Mutating a nanobody against a DUF7674 family protein

The target is a DUF7674 family protein from Rhodocyclales.

Target sequence: MQTNAEFFRDARSKFPSLTEKADFHHLKYWGETPSEEQDSYSWFESVARALNSEMKREAYVKETRDFFAYVATILGNSSTEVQNCIDVAFVENLFWEVSPTKAGPYWALLPKSLQELYVDFHHRTPL

Starting nanobody, numbered sequentially along the chain: QVQLQESGGGLVQAGGSLRLSCKASGITVSTNIMTWYRQAPGKERELVALISIVGNTETVDSVKGRFTISRDNVQNTVYLEMNNLKPEDTAVYYCNALGVYTGDNYWGQGTQVTVSS

Structure prediction before any mutation:
């Protein structure tokens, strides 16, 4: 995975249900539907927002696990550009405004490589 | 039929210890995220400790160093060892199982822990 545009296309293709949720949050926050040309980086912040919303509902567990595993695989097999997108756009924004009680199970599903990115930035877990 | 059976609660003096057990049937503790929650009167239910399917554990700061979660895959049971108990630990303690592969969520009936001063 060499570019954020490739990552954007691949994620949307493999996770259509999550894409619908992320596009809703993207429209709500940014005022526009996402485009590959302009939003391939920022859309992953919208993905994090969508997952945070599902965590607050204590829902979407299997799909969240599958996406977390997918992102961890991409992290290990991607350019610095894509790794930075995963770290800053996606992981940094996970668990925002999610209570520790609701965050716990999703944190346990998050692969170790992604947990390390989170702790390196936030200096704490979301628990 | 899935069942989580908590036991080991009771009345204990401050500074004392208890070990809670959560015996599972109908599911396997090693394929579920197993979590202890507690709920005190007038408060929201809060997470206490969890153990992931690979055996990693997390505890909340308020009980860190005092409570330890563990798992016995042969007995299909999860434990919460509680040491140096304080009156603020008084609550109903619930076992929860979350299926990593199914998304299914199961709760036990709860066990009362009362810590007297």
């Amino acid at each position: 995975m060499q570019t954020n545009a490739e990552f954007f296309r691949d994620a949307r293709s493999k996770f259509p249900s999550l894409t619908e949720k992320a596009d809703f949050h993207h429209l709500k926050y940014w005022g526009e539907t996402p485009s590959e040309e302009q939003d391939s980086y920022s859309w992953f912040e919208s993905v994090a927002r969508a997952l945070n919303s599902e965590m607050k509902r204590e829902a979407y567990v299997k799909e969240t696990r599958d996406f977390f595993a997918y992102v961890a695989t991409i992290l290990g097999n991607s350019s610095t550009e894509v790794q930075n997108c995963i770290d800053v756009a996606f992981v940094e924004n996970l668990f925002w405004e999610v209570s520790p009680t609701k965050a716990g199970p999703y944190w346990a599903l998050l692969p170790k490589s992604l947990q390390e990115l989170y702790v390196d930035f936030h200096h704490r877990t979301p628990l | 039929q899935v069942q989580l059976q908590e036991s080991g609660g009771g009345l204990v003096q401050a500074g004392g210890s208890l070990r809670l057990s959560c015996k599972a049937s109908g599911i396997t503790v090693s394929t579920n995220i197993m979590t202890w929650y507690r709920q005190a009167p007038g408060k929201e239910r809060e997470l206490v400790a969890l153990i992931s399917i690979v055996g990693n554990t997390e505890t909340v700061d308020s009980v860190k160093g005092r409570f330890t979660i563990s798992r016995d895959n042969v007995q299909n049971t999860v434990y919460l060892e509680m040491n140096n108990l304080k009156p603020e630990d008084t609550a109903v303690y619930y076992c929860n199982a979350l299926g990593v592969y199914t998304g299914d969520n199961y709760w036990g009936q709860g066990t009362q822990v009362t810590v007297s001063s």

All structures and outcomes here were computed, and none has been checked by experiment.

The first candidate was L50->R, in the binder's CDR2, where the leucine lay against target G104 and A108. The substitution was predicted to reduce affinity sharply, and the variant had no reliable placement on the target. Glycine and alanine form a low, nonpolar stretch of helix, which probably offers nothing to a long, charged side chain.

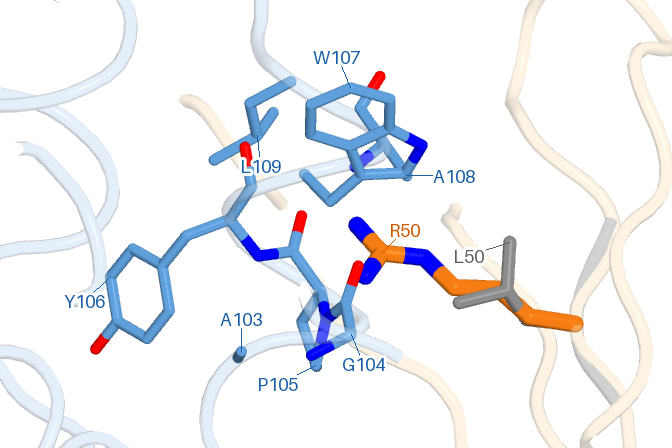
L50->R laid onto the earlier pose near target G104 and A108, with the old side chain gray, the new one orange and target residues blue. Dashes in these pictures mark polar contacts in a single prediction; the discussion ignores those that don't recur across predictions.

L98->F changed a CDR3 leucine that rested on target V61 and P105. With this mutation in the baseline, predicted binding was greatly weakened, and no convincing complex emerged. Phenylalanine is hydrophobic too, so its larger, rigid ring was the likely problem.

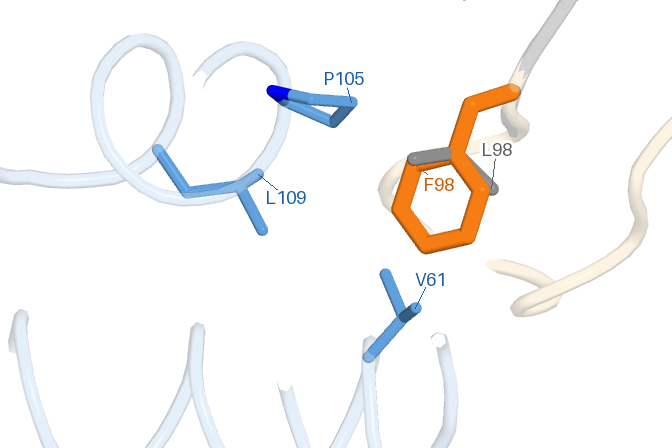
L98->F laid onto the earlier pose, with target V61, P105 and L109.

In CDR1, I33->T replaced an isoleucine touching target A108 and L109. The variant was predicted to bind far less tightly than the baseline, and its position on the target was uncertain. Threonine keeps isoleucine's branch near the backbone, but it is shorter and polar, and probably covered this greasy patch poorly.

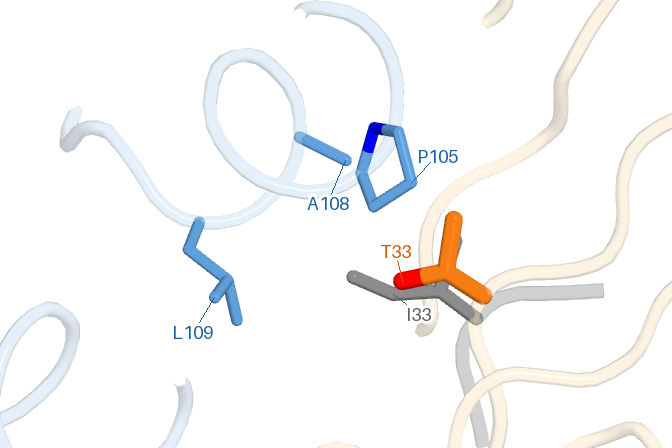
I33->T beside target P105, A108 and L109.

Next came N105->R, at a CDR3 asparagine that had no consistent contact with the target. In this variant, the modelled interaction was much stronger than in the baseline. The arginine formed a hydrogen bond to the backbone of target E58, a loop residue. Its length probably let it cross a gap that asparagine could not, bringing positive charge toward an acidic residue. N105->R became part of the baseline.

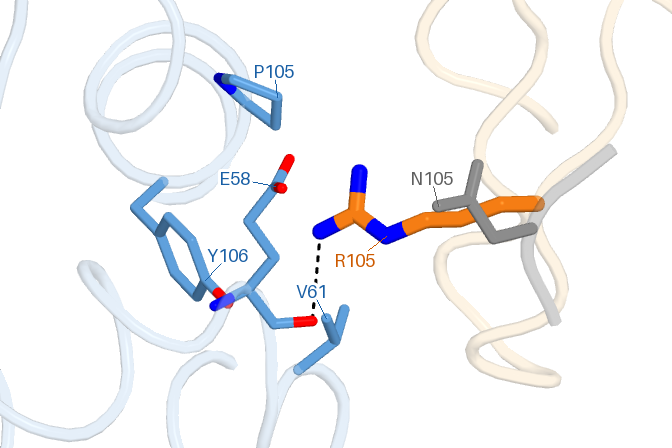
N105->R with target E58, V61, P105 and Y106.

R105->S exchanged that arginine, hydrogen-bonded to the target E58 backbone, for serine. The binder was now predicted to engage the target far less readily, with no dependable pose. Serine can donate a hydrogen bond, but presumably not from so far away.

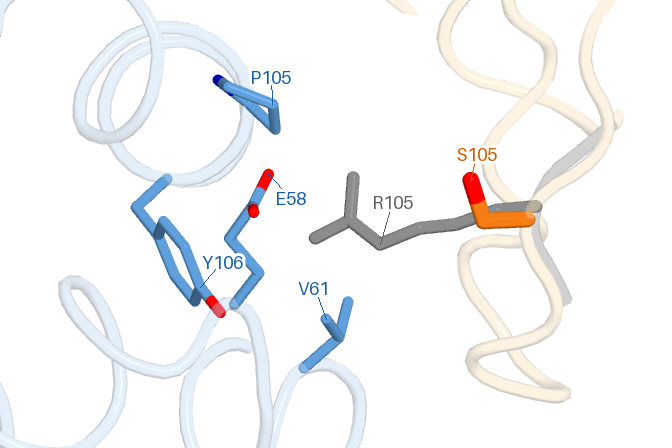
R105->S with target E58, V61, P105 and Y106.

R105->T put threonine in place of the same link to target E58. The substitution greatly reduced predicted affinity, and the complex could not be modelled with confidence. Threonine adds a methyl group to serine without extending its hydroxyl, so it likely fell short as well.

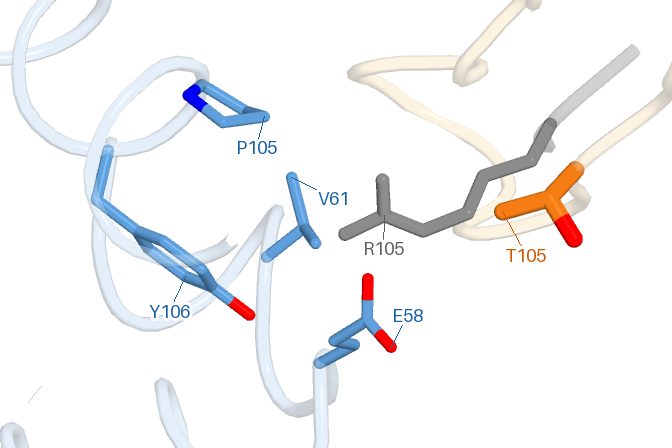
R105->T with target E58, V61, P105 and Y106.

R105->H offered a nitrogen-containing ring where arginine had met the target E58 backbone. Introduced into the baseline, it weakened predicted binding severely. The histidine made no lasting contact with the target. It is shorter than arginine and mostly uncharged at neutral pH, so it seems to have supplied neither the reach nor the charge.

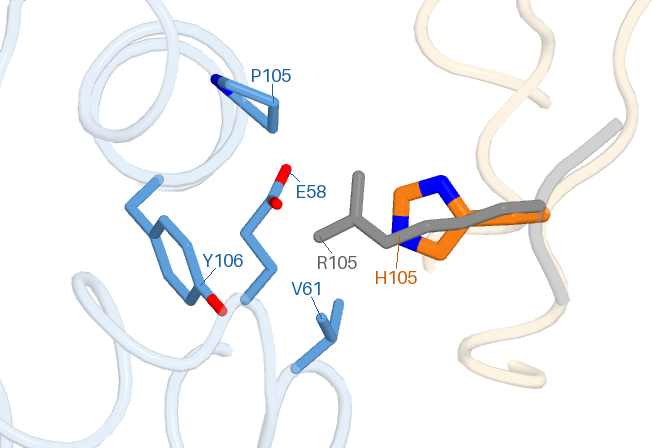
R105->H with target E58, V61, P105 and Y106.

I33->L returned to CDR1, where the baseline's isoleucine now touched target P105, A108 and L109. The modelled complex was much less tight than the baseline's. Leucine kept P105 and A108 but lost L109, and binder L98 came away from target P105. A new salt bridge between binder R45 and target E58 did not make up the difference. Since leucine and isoleucine are isomers, the position of the branch appears to matter here, along with hydrophobicity.

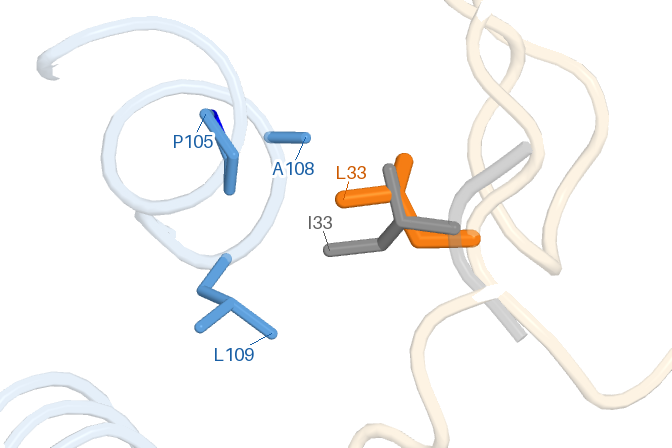
I33->L beside target P105, A108 and L109.

Y101->E changed a CDR3 tyrosine that leaned on target R65. In this variant, binding was predicted to be stronger than in the baseline. The glutamate formed a salt bridge with R65 and also lay against target K62. Both are basic residues on a helix, so a negative charge plausibly suited them better than an aromatic ring did. Y101->E was carried forward alongside N105->R.

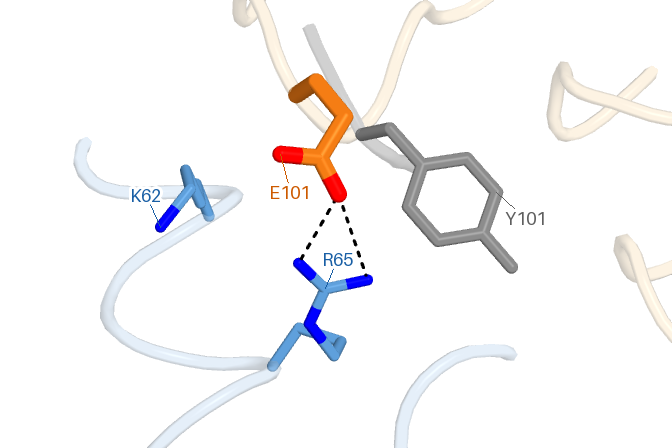
Y101->E with target K62 and R65.

I33->T was then tried on the updated baseline, where the isoleucine still spanned target P105, A108 and L109. The binder was predicted to bind far less readily. Threonine only grazed A108, and binder R105 stopped packing against target E58. The mutations in CDR3 apparently could not compensate for thinner coverage of the nonpolar patch.

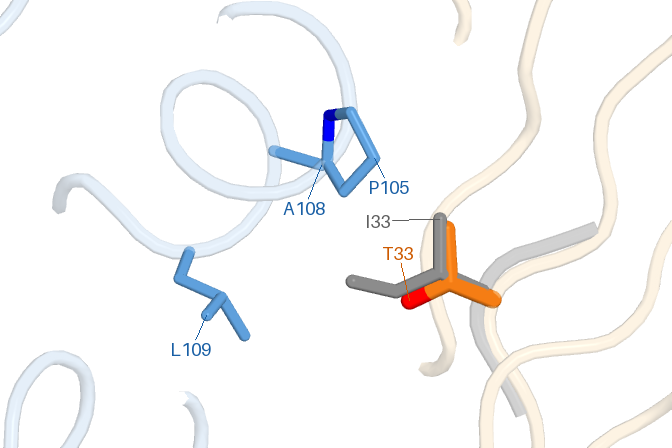
I33->T in the updated baseline, beside target P105, A108 and L109.

E58->K reversed the charge of the binder's own E58, in CDR2, which hydrogen-bonded to target W107 and rested against both W107 and L127. The substitution was predicted to reduce affinity heavily, and no trustworthy pose was found. A tryptophan side chain donates a hydrogen bond through its ring NH. Glutamate can accept such a bond and lysine cannot, which may explain the loss.

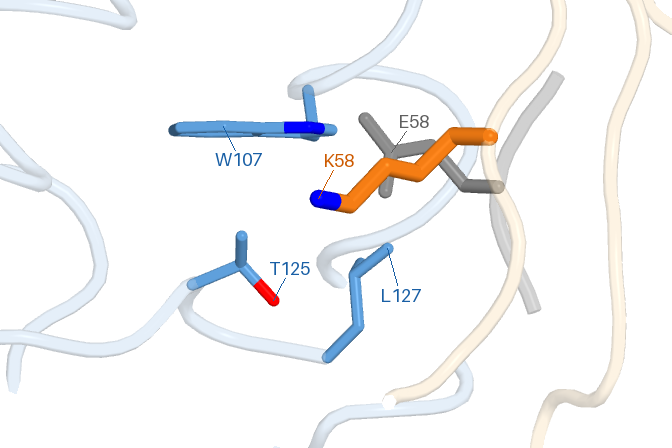
Binder E58->K with target W107, T125 and L127.

L50->H placed histidine where the binder's leucine covered target G104 and A108. With this mutation in the baseline, predicted binding was much weakened. The histidine still touched A108 but lost G104, and the nanobody shifted on the target. As with arginine, a polar side chain of a different shape seems to have been a poor match for this bare piece of helix.

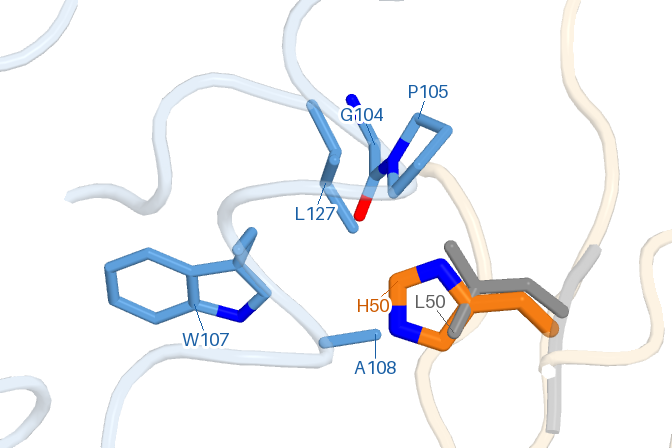
L50->H with target G104, P105, W107, A108 and L127.

R105->E reversed another binder charge. In the current baseline, the arginine packed against target E58 and formed a salt bridge with it, in addition to the backbone hydrogen bond. The variant was predicted to bind far less tightly. Its glutamate sat close to target E58, probably turning attraction into repulsion. Of all the residues tried here, only arginine combined length with a dependable positive charge.

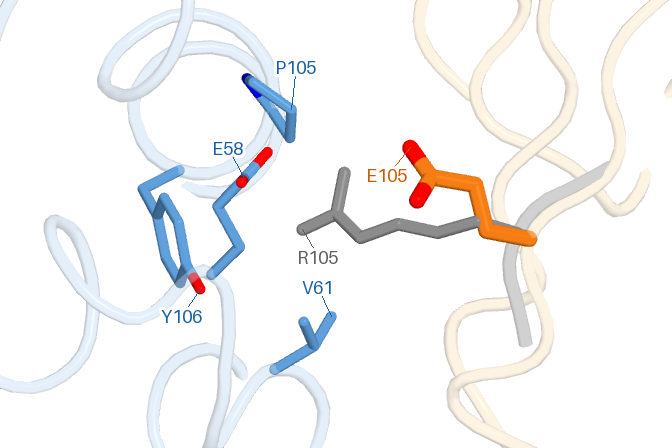
R105->E with target E58, V61, P105 and Y106.

S52->P altered a CDR2 serine that only brushed target A108. In this variant, predicted binding was about as strong as in the baseline. Proline made the same glancing contact, suggesting that the serine hydroxyl contributed little and that another compact residue could fit. The baseline kept its serine.

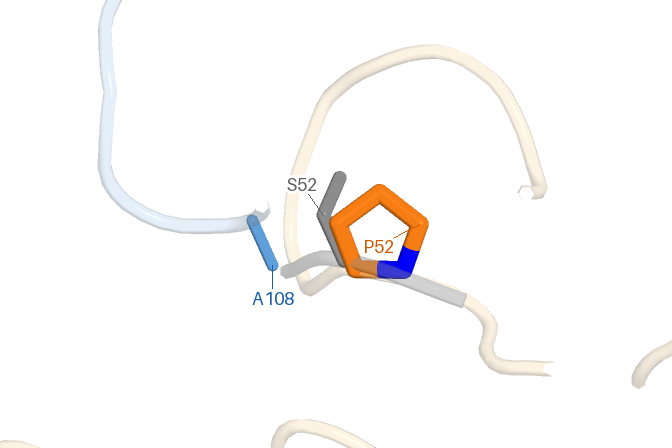
S52->P beside target A108.

S52->W put tryptophan at that same light contact with target A108. The binder was now predicted to bind much less readily, and it had no well-defined place on the target. With serine and proline both tolerated, bulk is the likely explanation. A residue that hardly touches the target does not necessarily have room to grow.

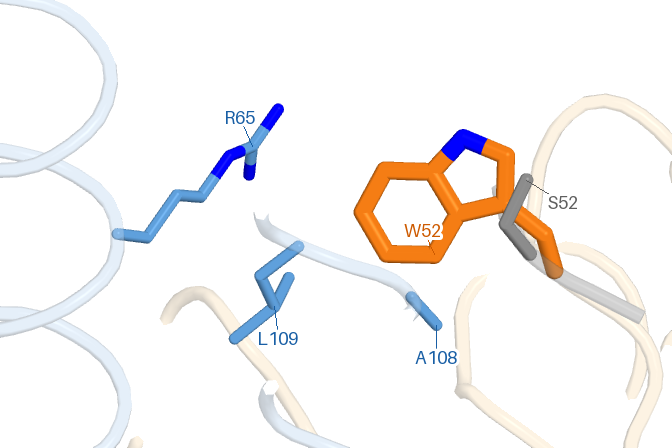
S52->W with target R65, A108 and L109.

L98->R revisited the CDR3 leucine seated on target V61 and P105. The substitution caused a large drop in predicted affinity and left the pose unresolved. Arginine would bring charge to a nonpolar spot and, like phenylalanine, is larger than leucine, so it probably had trouble fitting too.

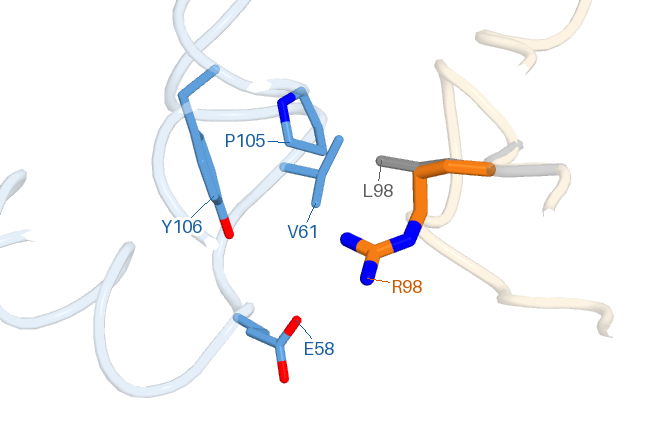
L98->R laid onto the earlier pose, with target E58, V61, P105 and Y106.

E101->F replaced the binder glutamate that touched target K62 and paired with R65. When it was introduced into the baseline, predicted binding was weakened. Phenylalanine lay against R65, much as the original tyrosine had, without the salt bridge or the K62 contact. Both aromatic residues trailed glutamate, which supports charge pairing as the advantage at this position.

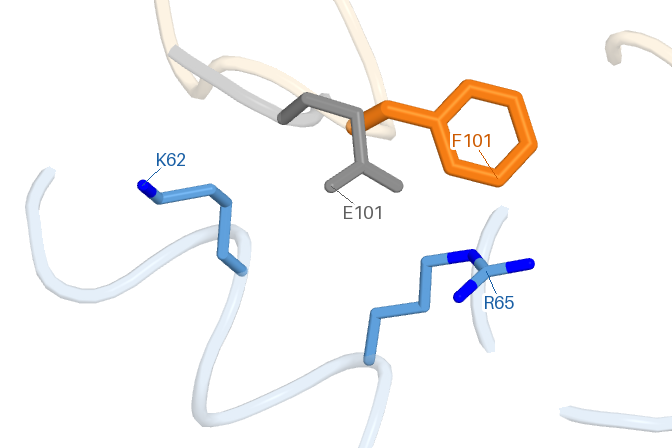
E101->F with target K62 and R65.

The best design overall carried Y101->E + N105->R. It was predicted to bind far better than the starting nanobody, and its interface was modelled with confidence.

Final sequence: QVQLQESGGGLVQAGGSLRLSCKASGITVSTNIMTWYRQAPGKERELVALISIVGNTETVDSVKGRFTISRDNVQNTVYLEMNNLKPEDTAVYYCNALGVETGDRYWGQGTQVTVSS

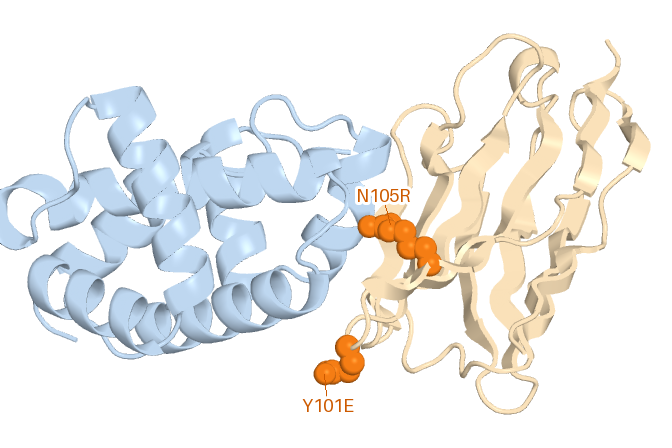
The whole final complex, with the target pale blue, the binder pale orange and the side chains that differ from the start as orange spheres.

For this target, the predictions favor a closely fitted hydrophobic center. That means binder I33 on target P105, A108 and L109, binder L50 on G104 and A108, and binder L98 on V61 and P105. Every replacement tried at these positions did much worse, even the nonpolar ones. Binder V100 also covered target V61, R65 and L109, while framework residues Y37 and L47 met target T101, the latter with a backbone hydrogen bond. Those binder positions were never mutated, so their preferences remain untested.

Around that center, the predictions favor matched polar partners: a long, positive arginine at binder 105 for target E58, a negative glutamate at binder 101 for target K62 and R65, and the glutamate at binder 58 for its hydrogen bond to target W107. They argue against polar or bulkier residues in the center, a large side chain at binder 52, short or acidic residues at 105, aromatic rings in place of the glutamate at 101, and lysine at 58.